The target was a bacterial DNA-binding transcriptional regulator of the MarR family.

Target sequence: MISLTQSAARYVSKLSNKLRRKLDAFSSRKEFSGSQGRTLHFLLAQTEDIFQKDIEEEYSIRPSTATELLKQMEKNGLIVRESVAYDNRLKKIVVTEKALSYKRQVVEDLTTLEETLVKDIPEADLQVFFRVIEKMMDNLSE

Starting minibinder sequence: MSRRGKKYSRRGLELQAEFLKIYLLNLFDRLARNEGNPGARKRIIKYIKEVIEELEEVEEELQ

Here is the predicted structure of the unmutated complex.
Amino acid sequence: MISLTQSAARYVSKLSNKLRRKLDAFSSRKEFSGSQGRTLHFLLAQTEDIFQKDIEEEYSIRPSTATELLKQMEKNGLIVRESVAYDNRLKKIVVTEKALSYKRQVVEDLTTLEETLVKDIPEADLQVFFRVIEKMMDNLSE
Amino acid sequence: MSRRGKKYSRRGLELQAEFLKIYLLNLFDRLARNEGNPGARKRIIKYIKEVIEELEEVEEELQ
């Protein structure tokens, strides 16, 4: 018999919500949300041109959600849109100098979150967890 | 803000090192893309120096 307390979907949903809240708590006084901080990290880690579709794919979010996220990041001065030379209709997402000034805080927040999340979990269990969650994501493709 | 009093596990330090190395790649790319903007280049070089210092600290703790 399957217990509601052991539903994989419920646990994943609860964990996701807890992660979001924790990251927002780290960033609540830094002029941008936790979601913006994670997106800033993603952008800082890329050497290729990044477009809104890349954000949608990285975070598995709807286009409208990505649009609102990026609008708020623009409002906060963290990104701008720039045309690309090979297609003047495409606009890449570029971090600003203001966003670069937050790089240390972003690294520290993400590091602290990871350490909190995996505290007292053996490495072998983490590797099993990574394998299991990846399979669950594959099962949800399509 | 200072990292004074903050301690990180080996896993945390390894993550920091990976993030900082990736940020350096981005900053060097941005430096190359700003050939005609001396002010921007000076600020980018400042951030590169900061990331290198942070990386040196992290790598030393990983030793």
């Amino acid at each position: 018999m399957i217990s509601l307390t052991q539903s994989a979907a419920r646990y994943v949903s609860k964990l996701s919500n807890k992660l979001r809240r924790k990251l927002d708590a780290f960033s609540s006084r830094k002029e941008f949300s936790g979601s913006q901080g994670r997106t800033l990290h993603f952008l800082l880690a890329q050497t290729e041109d990044i477009f809104q579709k890349d954000i949608e794919e990285e975070y598995s979010i709807r286009p409208s959600t990505a649009t609102e996220l990026l609008k708020q990041m623009e409002k906060n001065g963290l990104i701008v849109r720039e045309s690309v030379a090979y297609d003047n209709r495409l606009k890449k997402i570029v971090v600003t100098e203001k966003a670069l000034s937050y790089k240390r805080q972003v690294v520290e927040d993400l590091t602290t979150l990871e350490e909190t999340l995996v505290k007292d979990i053996p490495e072998a269990d983490l590797q099993v967890f990574f394998r299991v969650i990846e399979k669950m994501m594959d099962n949800l493709s399509e | 803000m200072s990292r004074r009093g903050k301690k990180y596990s080996r896993r945390g330090l390894e993550l920091q090192a990976e993030f900082l190395k990736i940020y350096l790649l981005n900053l060097f790319d941005r430096l190359a893309r700003n050939e005609g903007n001396p002010g921007a280049r000076k600020r980018i070089i400042k951030y590169i120096k900061e990331v290198i210092e942070e990386l040196e600290e992290v790598e030393e703790e990983l030793q």

Every structure and outcome described here came from a computer prediction, not from a laboratory measurement.

## Variant 1: L20Y

L20, in the binder's first helix, had no consistent contact with the target. With tyrosine in its place, predicted affinity was much higher. The new ring rested against target V107, suggesting that the longer side chain reached a hydrophobic surface that leucine had missed. Elsewhere, binder N26 gained a hydrogen bond to the backbone of target L43, and binder R11 lost its salt bridge to target E123. This variant became the parent, the design on which further mutations were made.

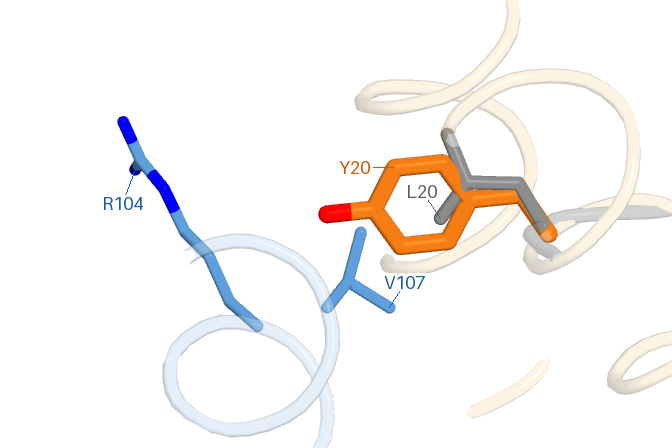
L20Y beside target R104 and V107, with the old side chain in gray, the new one in orange and target residues in blue. Throughout, dashed lines are the polar contacts of just the one model drawn; the text follows the consensus of the predictions, so the two can differ.

## Variant 2: I22M

Binder I22, also in helix 1, lay against target A45. Its replacement by methionine was computed to be favorable. M22 touched the same alanine, while binder Y47 gained a hydrogen bond to target E97. The flexible, unbranched chain may have fitted the surface more comfortably, although the contacts did not establish this. The mutation was carried forward.

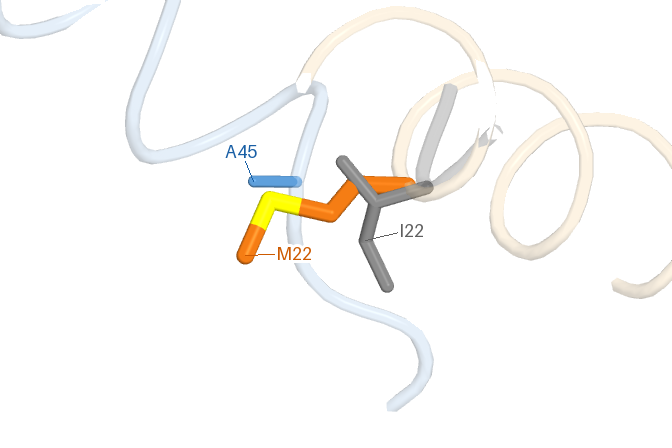
I22M next to target A45.

## Variant 3: F19M+L25R+V51T

In helix 1, binder F19 contacted target H41, V107 and L110, and binder L25 only grazed target T47. In helix 2, binder V51 met target K103. Mutating the three together was expected to help, and the result became the new parent.

Each new side chain kept its predecessor's partners, while binder Y47 lost its hydrogen bond to target E97 and binder E54 lost a salt bridge to target R104. The contacts therefore did not explain the gain, and no single mutation could be credited.

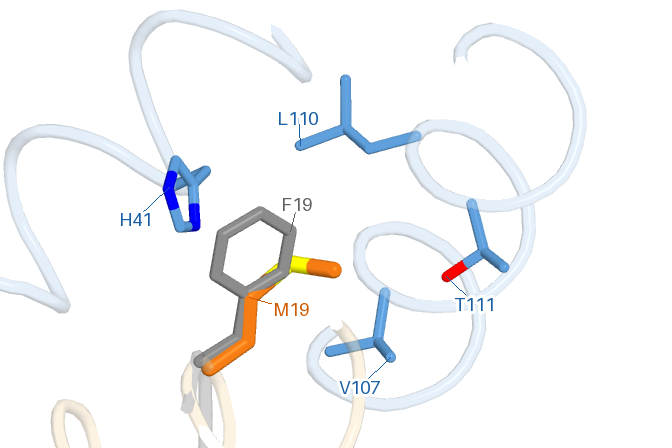
F19M among target H41, V107, L110 and T111.

## Variant 4: Y20F

This mutation removed the hydroxyl from binder Y20, whose ring lay on target V107. Predicted affinity was essentially unchanged, and the parent kept its tyrosine. Phenylalanine made the same contact, which implied that the earlier advantage over leucine came from the aromatic ring and owed little to the hydroxyl.

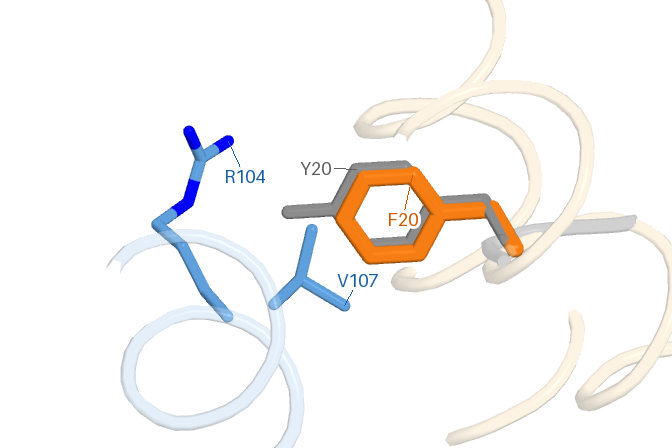
Y20F near target R104 and V107.

## Variant 5: K6R

K6, in the binder's N-terminal loop, made no lasting contact with the target in the parent. Exchanging it for arginine was computed to be neutral, and the mutation was not kept. Arginine found no regular partner either, so this swap of one positive side chain for another probably left the interface undisturbed.

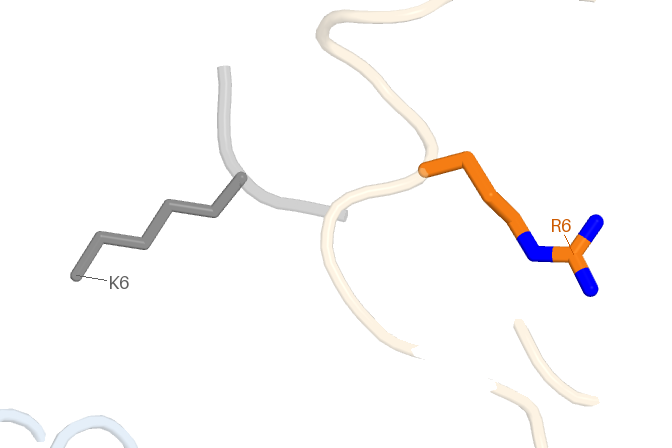
K6R, with the old binder superimposed on the new pose and no target residue near enough to draw.

## Variant 6: Y20W+Y23W+N26Q

Three helix 1 side chains were enlarged. Binder Y20 had touched target V107. Binder Y23 had sat among target H41, L44, K103 and V107, with a hydrogen bond to the histidine. Binder N26 had leaned on target L44 and hydrogen-bonded to the target backbone at L43 and Q46. The combination was computed to be strongly unfavorable and was discarded.

W20 spread onto target K103 and R104, but W23 lost target H41 and V107 while gaining L100, and Q26 kept only the backbone bond to target Q46. Binder L27, D29 and T51 also lost their packing. The added bulk may have unseated the helix, though the three effects could not be separated.

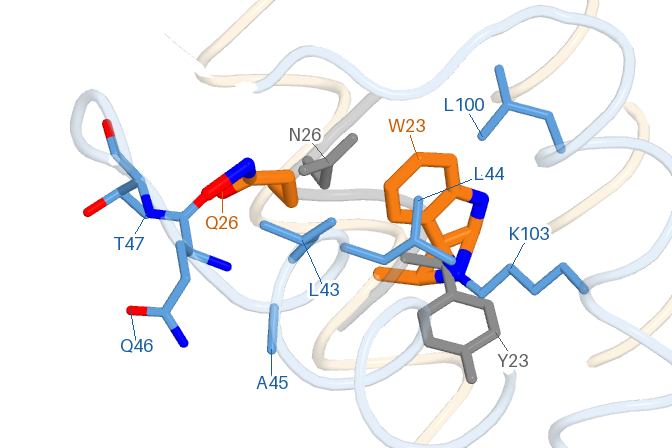
Y23W and N26Q with target L43 through T47, L100 and K103.

## Variant 7: G12A+M19F+Y23F

Along helix 1, binder G12 lay just within reach of target T111 and E115, binder M19 contacted target H41, V107 and L110, and binder Y23 hydrogen-bonded to target H41. Predicted affinity was far lower for the triple mutant, so the parent stood.

F23 stayed packed but lacked the hydroxyl for that bond. F19 traded target L110 for T111, and A12 pressed on target E115 while binder Y8 lost both its contacts. The missing hydrogen bond and crowding by the new methyl group were both plausible causes, but neither was isolated.

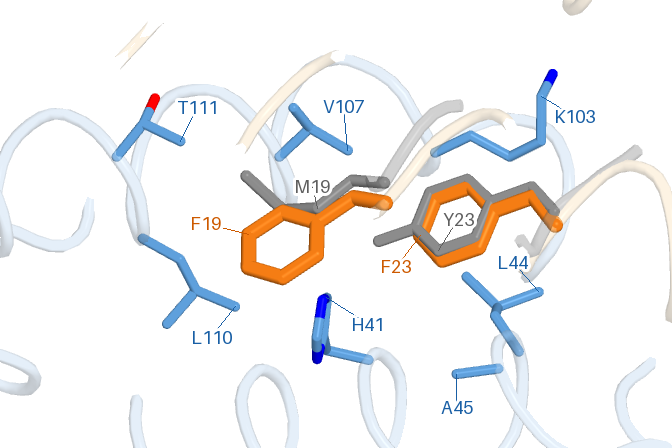
Y23F and M19F amid target H41, L44, A45, K103, V107, L110 and T111.

## Variant 8: Y8E+G12E+L15R

Charges were introduced at binder Y8, a loop residue resting on target T111 and E115, at G12 in helix 1, which skimmed the same pair, and at L15, which lay against target E114. These mutations were expected to hurt severely and were dropped.

The binder could not be placed reliably on the target, leaving no new contacts to interpret. One possibility was that the two glutamates were repelled by an acidic stretch bearing target E108, E114 and E115. Another was that position 12 had no room for a side chain.

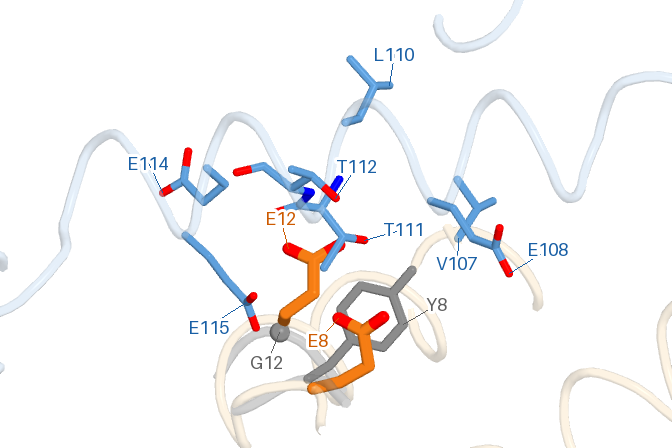
Y8E and G12E, overlaid on the parent's pose, near target residues including E108, T111, E114 and E115.

## Variant 9: Y23W

Here tryptophan alone replaced binder Y23, the helix 1 residue surrounded by target H41, L44, K103 and V107. Predicted affinity was much lower, and tyrosine was retained.

W23 kept all four neighbors and a hydrogen bond to target H41, and it also reached target V106. Binder E54 regained its salt bridge to target R104, but binder D29 and T51 came away from target T47 and K103, respectively. The larger ring seemingly fitted only at the expense of the surrounding interface. A hydrogen bond to the histidine was thus not enough by itself.

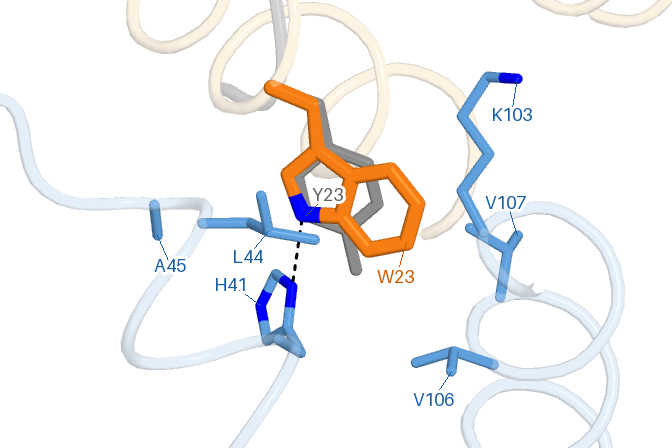
Y23W with target H41, L44, A45, K103, V106 and V107.

## Variant 10: D29S

Binder D29, late in helix 1, rested against target T47. Shortening it to serine was expected neither to help nor to hurt, and the parent was unchanged. S29 preserved the contact and added a hydrogen bond to that threonine's backbone. Such a bond may have brought little net benefit because it would replace bonds to water.

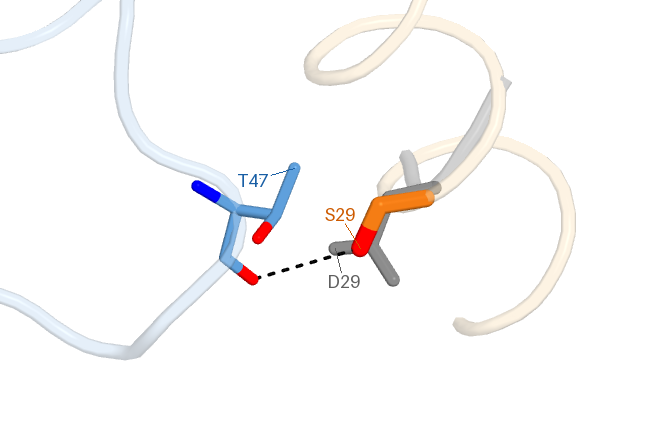
D29S beside target T47.

## Variant 11: Y8R

Arginine replaced binder Y8, whose ring lay across target T111 and E115. Predicted affinity stayed about level, so the mutation was not adopted.

R8 still touched target T111, formed salt bridges with target E108 and E115, and hydrogen-bonded to target T112 and the E108 backbone. Binder Q16 also gained a hydrogen bond to target E108. A positive charge complemented this acidic surface, but the cost of desolvating and ordering a flexible side chain may have offset the new interactions.

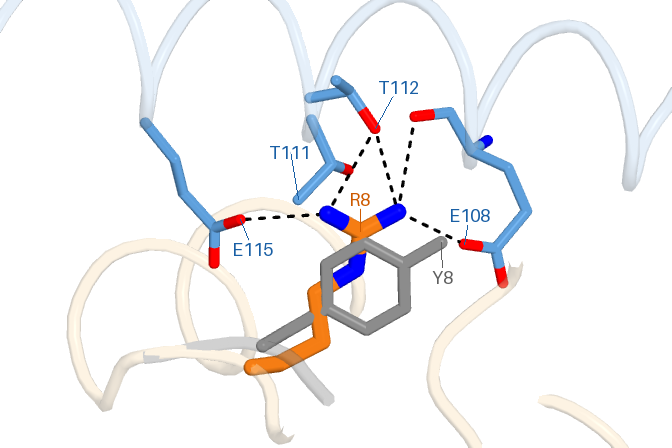
Y8R alongside target E108, T111, T112 and E115.

## Variant 12: Y47N

In helix 2, binder Y47 contacted target L100. The change to asparagine was computed to make little difference and was not carried forward. N47 still reached the leucine and made hydrogen bonds to target E97 and K103. Binder E50 and T51 lost their hold on that lysine, while binder E54 paired with target R104. Gains and losses appeared to balance.

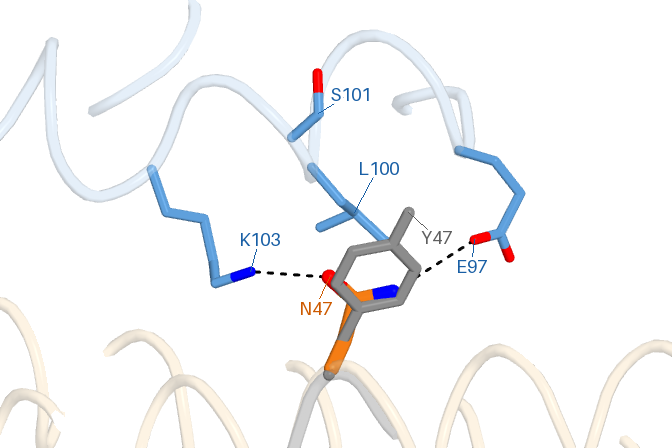
Y47N near target E97, L100, S101 and K103.

## Variant 13: R11K+M19N+R30L

These mutations spanned helix 1. Binder R11 had formed salt bridges with target E114 and E123, binder M19 had packed against target H41, V107 and L110, and binder R30 had hydrogen-bonded to the backbone of target V95. Together they were computed to be highly unfavorable, and the parent was kept.

K11 held only target E123, N19 touched only target H41, and L30 had no stable partner. A few new contacts from binder Y23 and N26 did not compensate. Placing a short polar residue beside the hydrophobic target V107 and L110 was a likely cost, although all three positions had lost interactions.

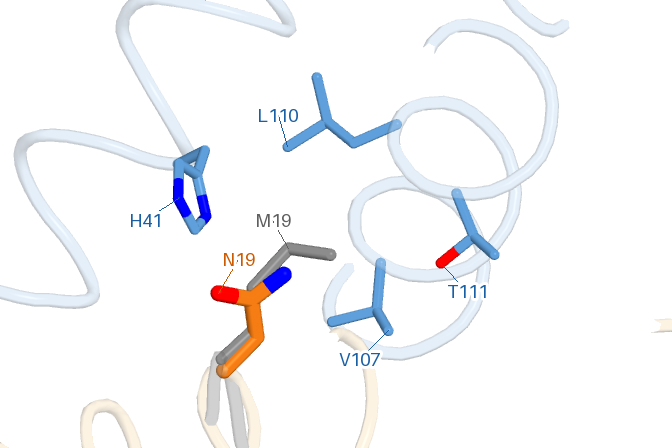
M19N with target H41, V107, L110 and T111.

## Variant 14: Y23R

Arginine was placed at binder position 23, where tyrosine had hydrogen-bonded to target H41 and nestled against target L44, K103 and V107. This was expected to hurt greatly, and the variant was set aside. No dependable binding arrangement emerged, so the reason could only be inferred: a flat ring had given way to a flexible, positively charged chain in a largely nonpolar site next to a target lysine.

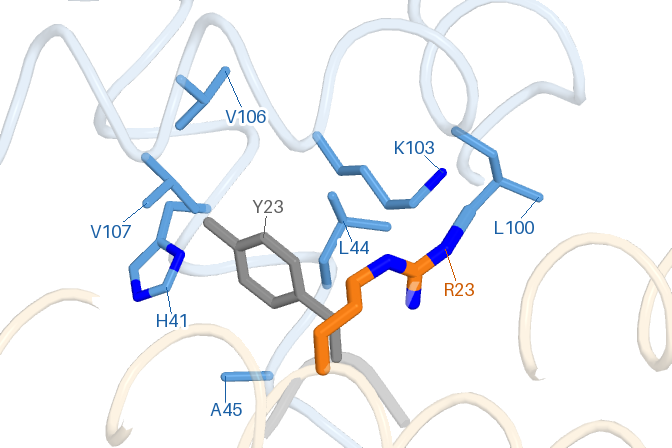
Y23R with target H41, L44, A45, L100, K103, V106 and V107.

## Variant 15: R33K

Binder R33, at the far end of helix 1, formed a salt bridge with target D49 and a hydrogen bond to the backbone of target T47, but it also lay near the positive target K92. Lysine left predicted affinity about where it was, and arginine stayed. K33 kept the salt bridge while losing both the hydrogen bond and the close approach of like charges, two changes that may have canceled.

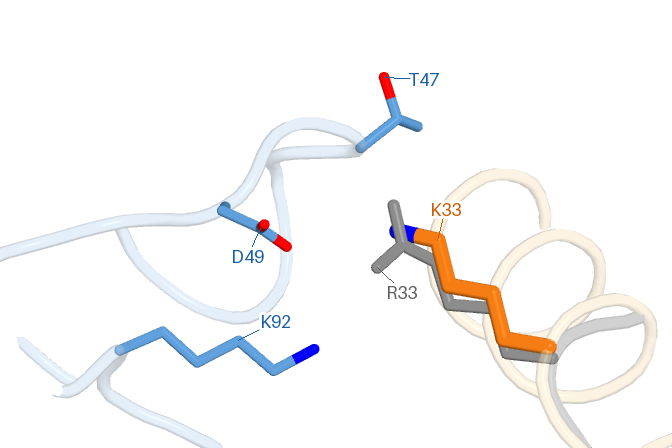
R33K near target T47, D49 and K92.

## Variant 16: Y8I+R43N+Y47H

In the loop, binder Y8 covered target T111 and E115. In helix 2, binder R43 formed a salt bridge with target E97, and binder Y47 touched target L100. Replacing all three was computed to be roughly neutral, and none of the mutations was kept.

I8 and N43 made only glancing contact, whereas H47 packed against target E97 and L100 and hydrogen-bonded to target E97 and K103. Binder E54 gained its salt bridge to target R104, and binder T51 left target K103. Either the lost contacts mattered little or the new ones made up for them.

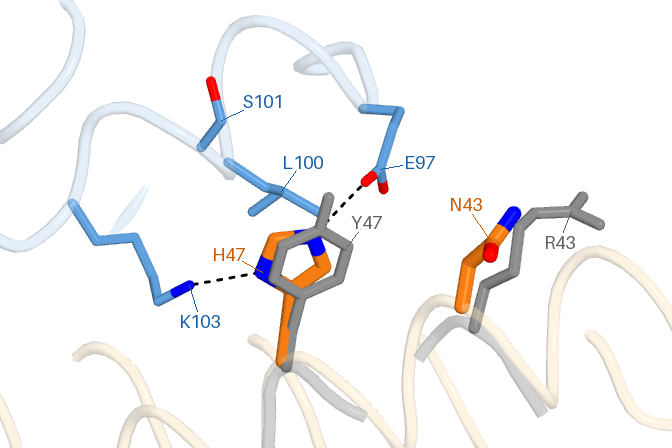
Y47H and R43N beside target E97, L100, S101 and K103.

## Variant 17: Q16E+M22I+T51V

Binder Q16, in helix 1, lay against target V107 and T111 and hydrogen-bonded to the threonine. Its mutation was combined with reversions at binder M22 and T51, which touched target A45 and K103, respectively. Predicted affinity was sharply lower, leaving the parent in place.

I22 and V51 kept those partners, but E16 lost target T111 and brought a negative charge close to target E108. Repulsion probably contributed, as may the reversal of the favorable I22M mutation, but their shares remained unknown.

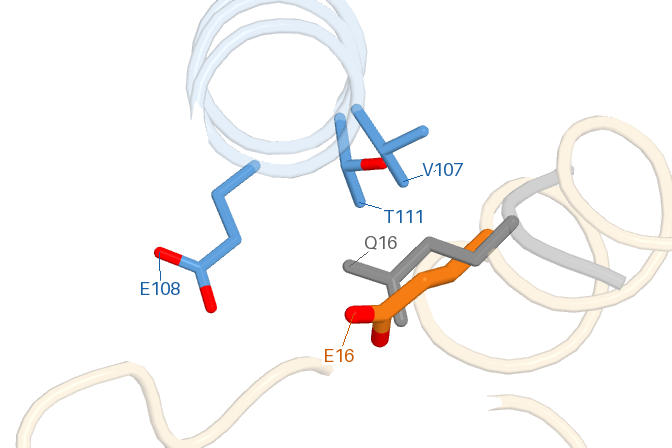
Q16E next to target V107, E108 and T111.

## Variant 18: R30K

Binder R30, in helix 1, made a hydrogen bond to the backbone of target V95. Substituting lysine had no appreciable effect on predicted affinity, and the parent was retained. K30 lost the bond and only brushed target V94 and V95, suggesting that this interaction was dispensable, at least when the positive charge remained.

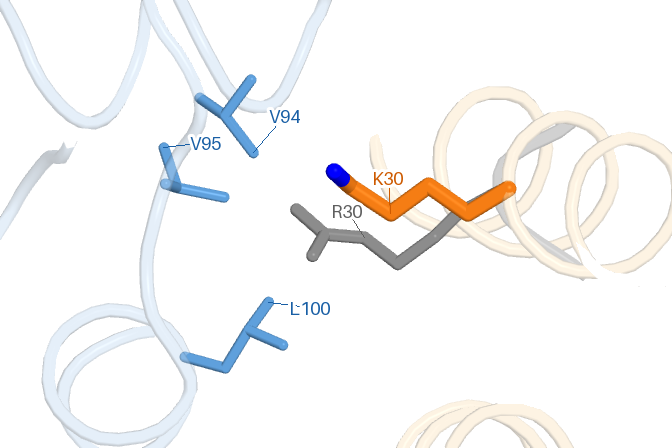
R30K near target V94, V95 and L100.

## The final design and the target's preferences

The best design overall was variant 3, which carried F19M+L20Y+I22M+L25R+V51T. Its predicted affinity was much higher than that of the starting binder, and its interface was modelled with confidence.

Final sequence: MSRRGKKYSRRGLELQAEMYKMYLRNLFDRLARNEGNPGARKRIIKYIKETIEELEEVEEELQ

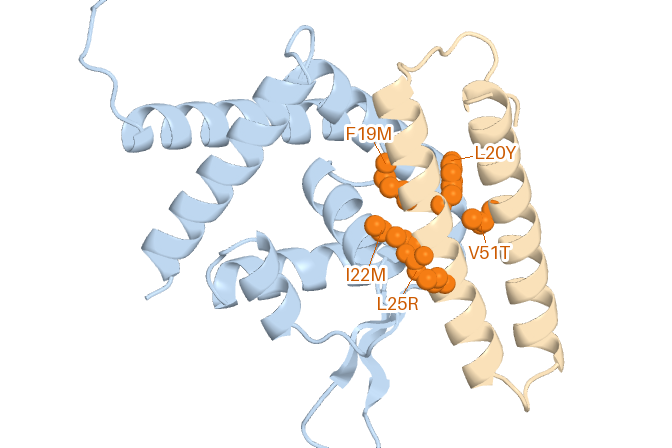
The whole final complex, with the target in pale blue, the binder in pale orange and side chains that differ from the start as orange spheres.

The predictions favored a binder whose first helix laid closely fitting nonpolar and aromatic side chains over target H41, L44, A45, V107 and L110. At binder position 23 they preferred tyrosine, which combined a ring of suitable size with a hydrogen bond to target H41. Tryptophan and arginine were each strongly unfavorable there, while phenylalanine appeared only within an unfavorable combination. Binder position 20 benefited from tyrosine or phenylalanine against target V107, and position 22 from methionine rather than isoleucine. A sizable hydrophobic residue such as methionine seemed to suit position 19, although it was never varied alone.

Around this core, the favored binder kept glycine at 12, a neutral glutamine at 16 to bond with target T111, and asparagine at 26 to bond with the target backbone. These preferences all rested on combined mutations. Binder positions 6, 8, 29, 30, 33, 43 and 47 each tolerated at least one substitution, and extra polar contacts at the periphery brought no predicted gain. The predictions argued against extra bulk or positive charge at position 23 and, less directly, against a short polar residue at 19 or acidic residues facing target E108 and E115.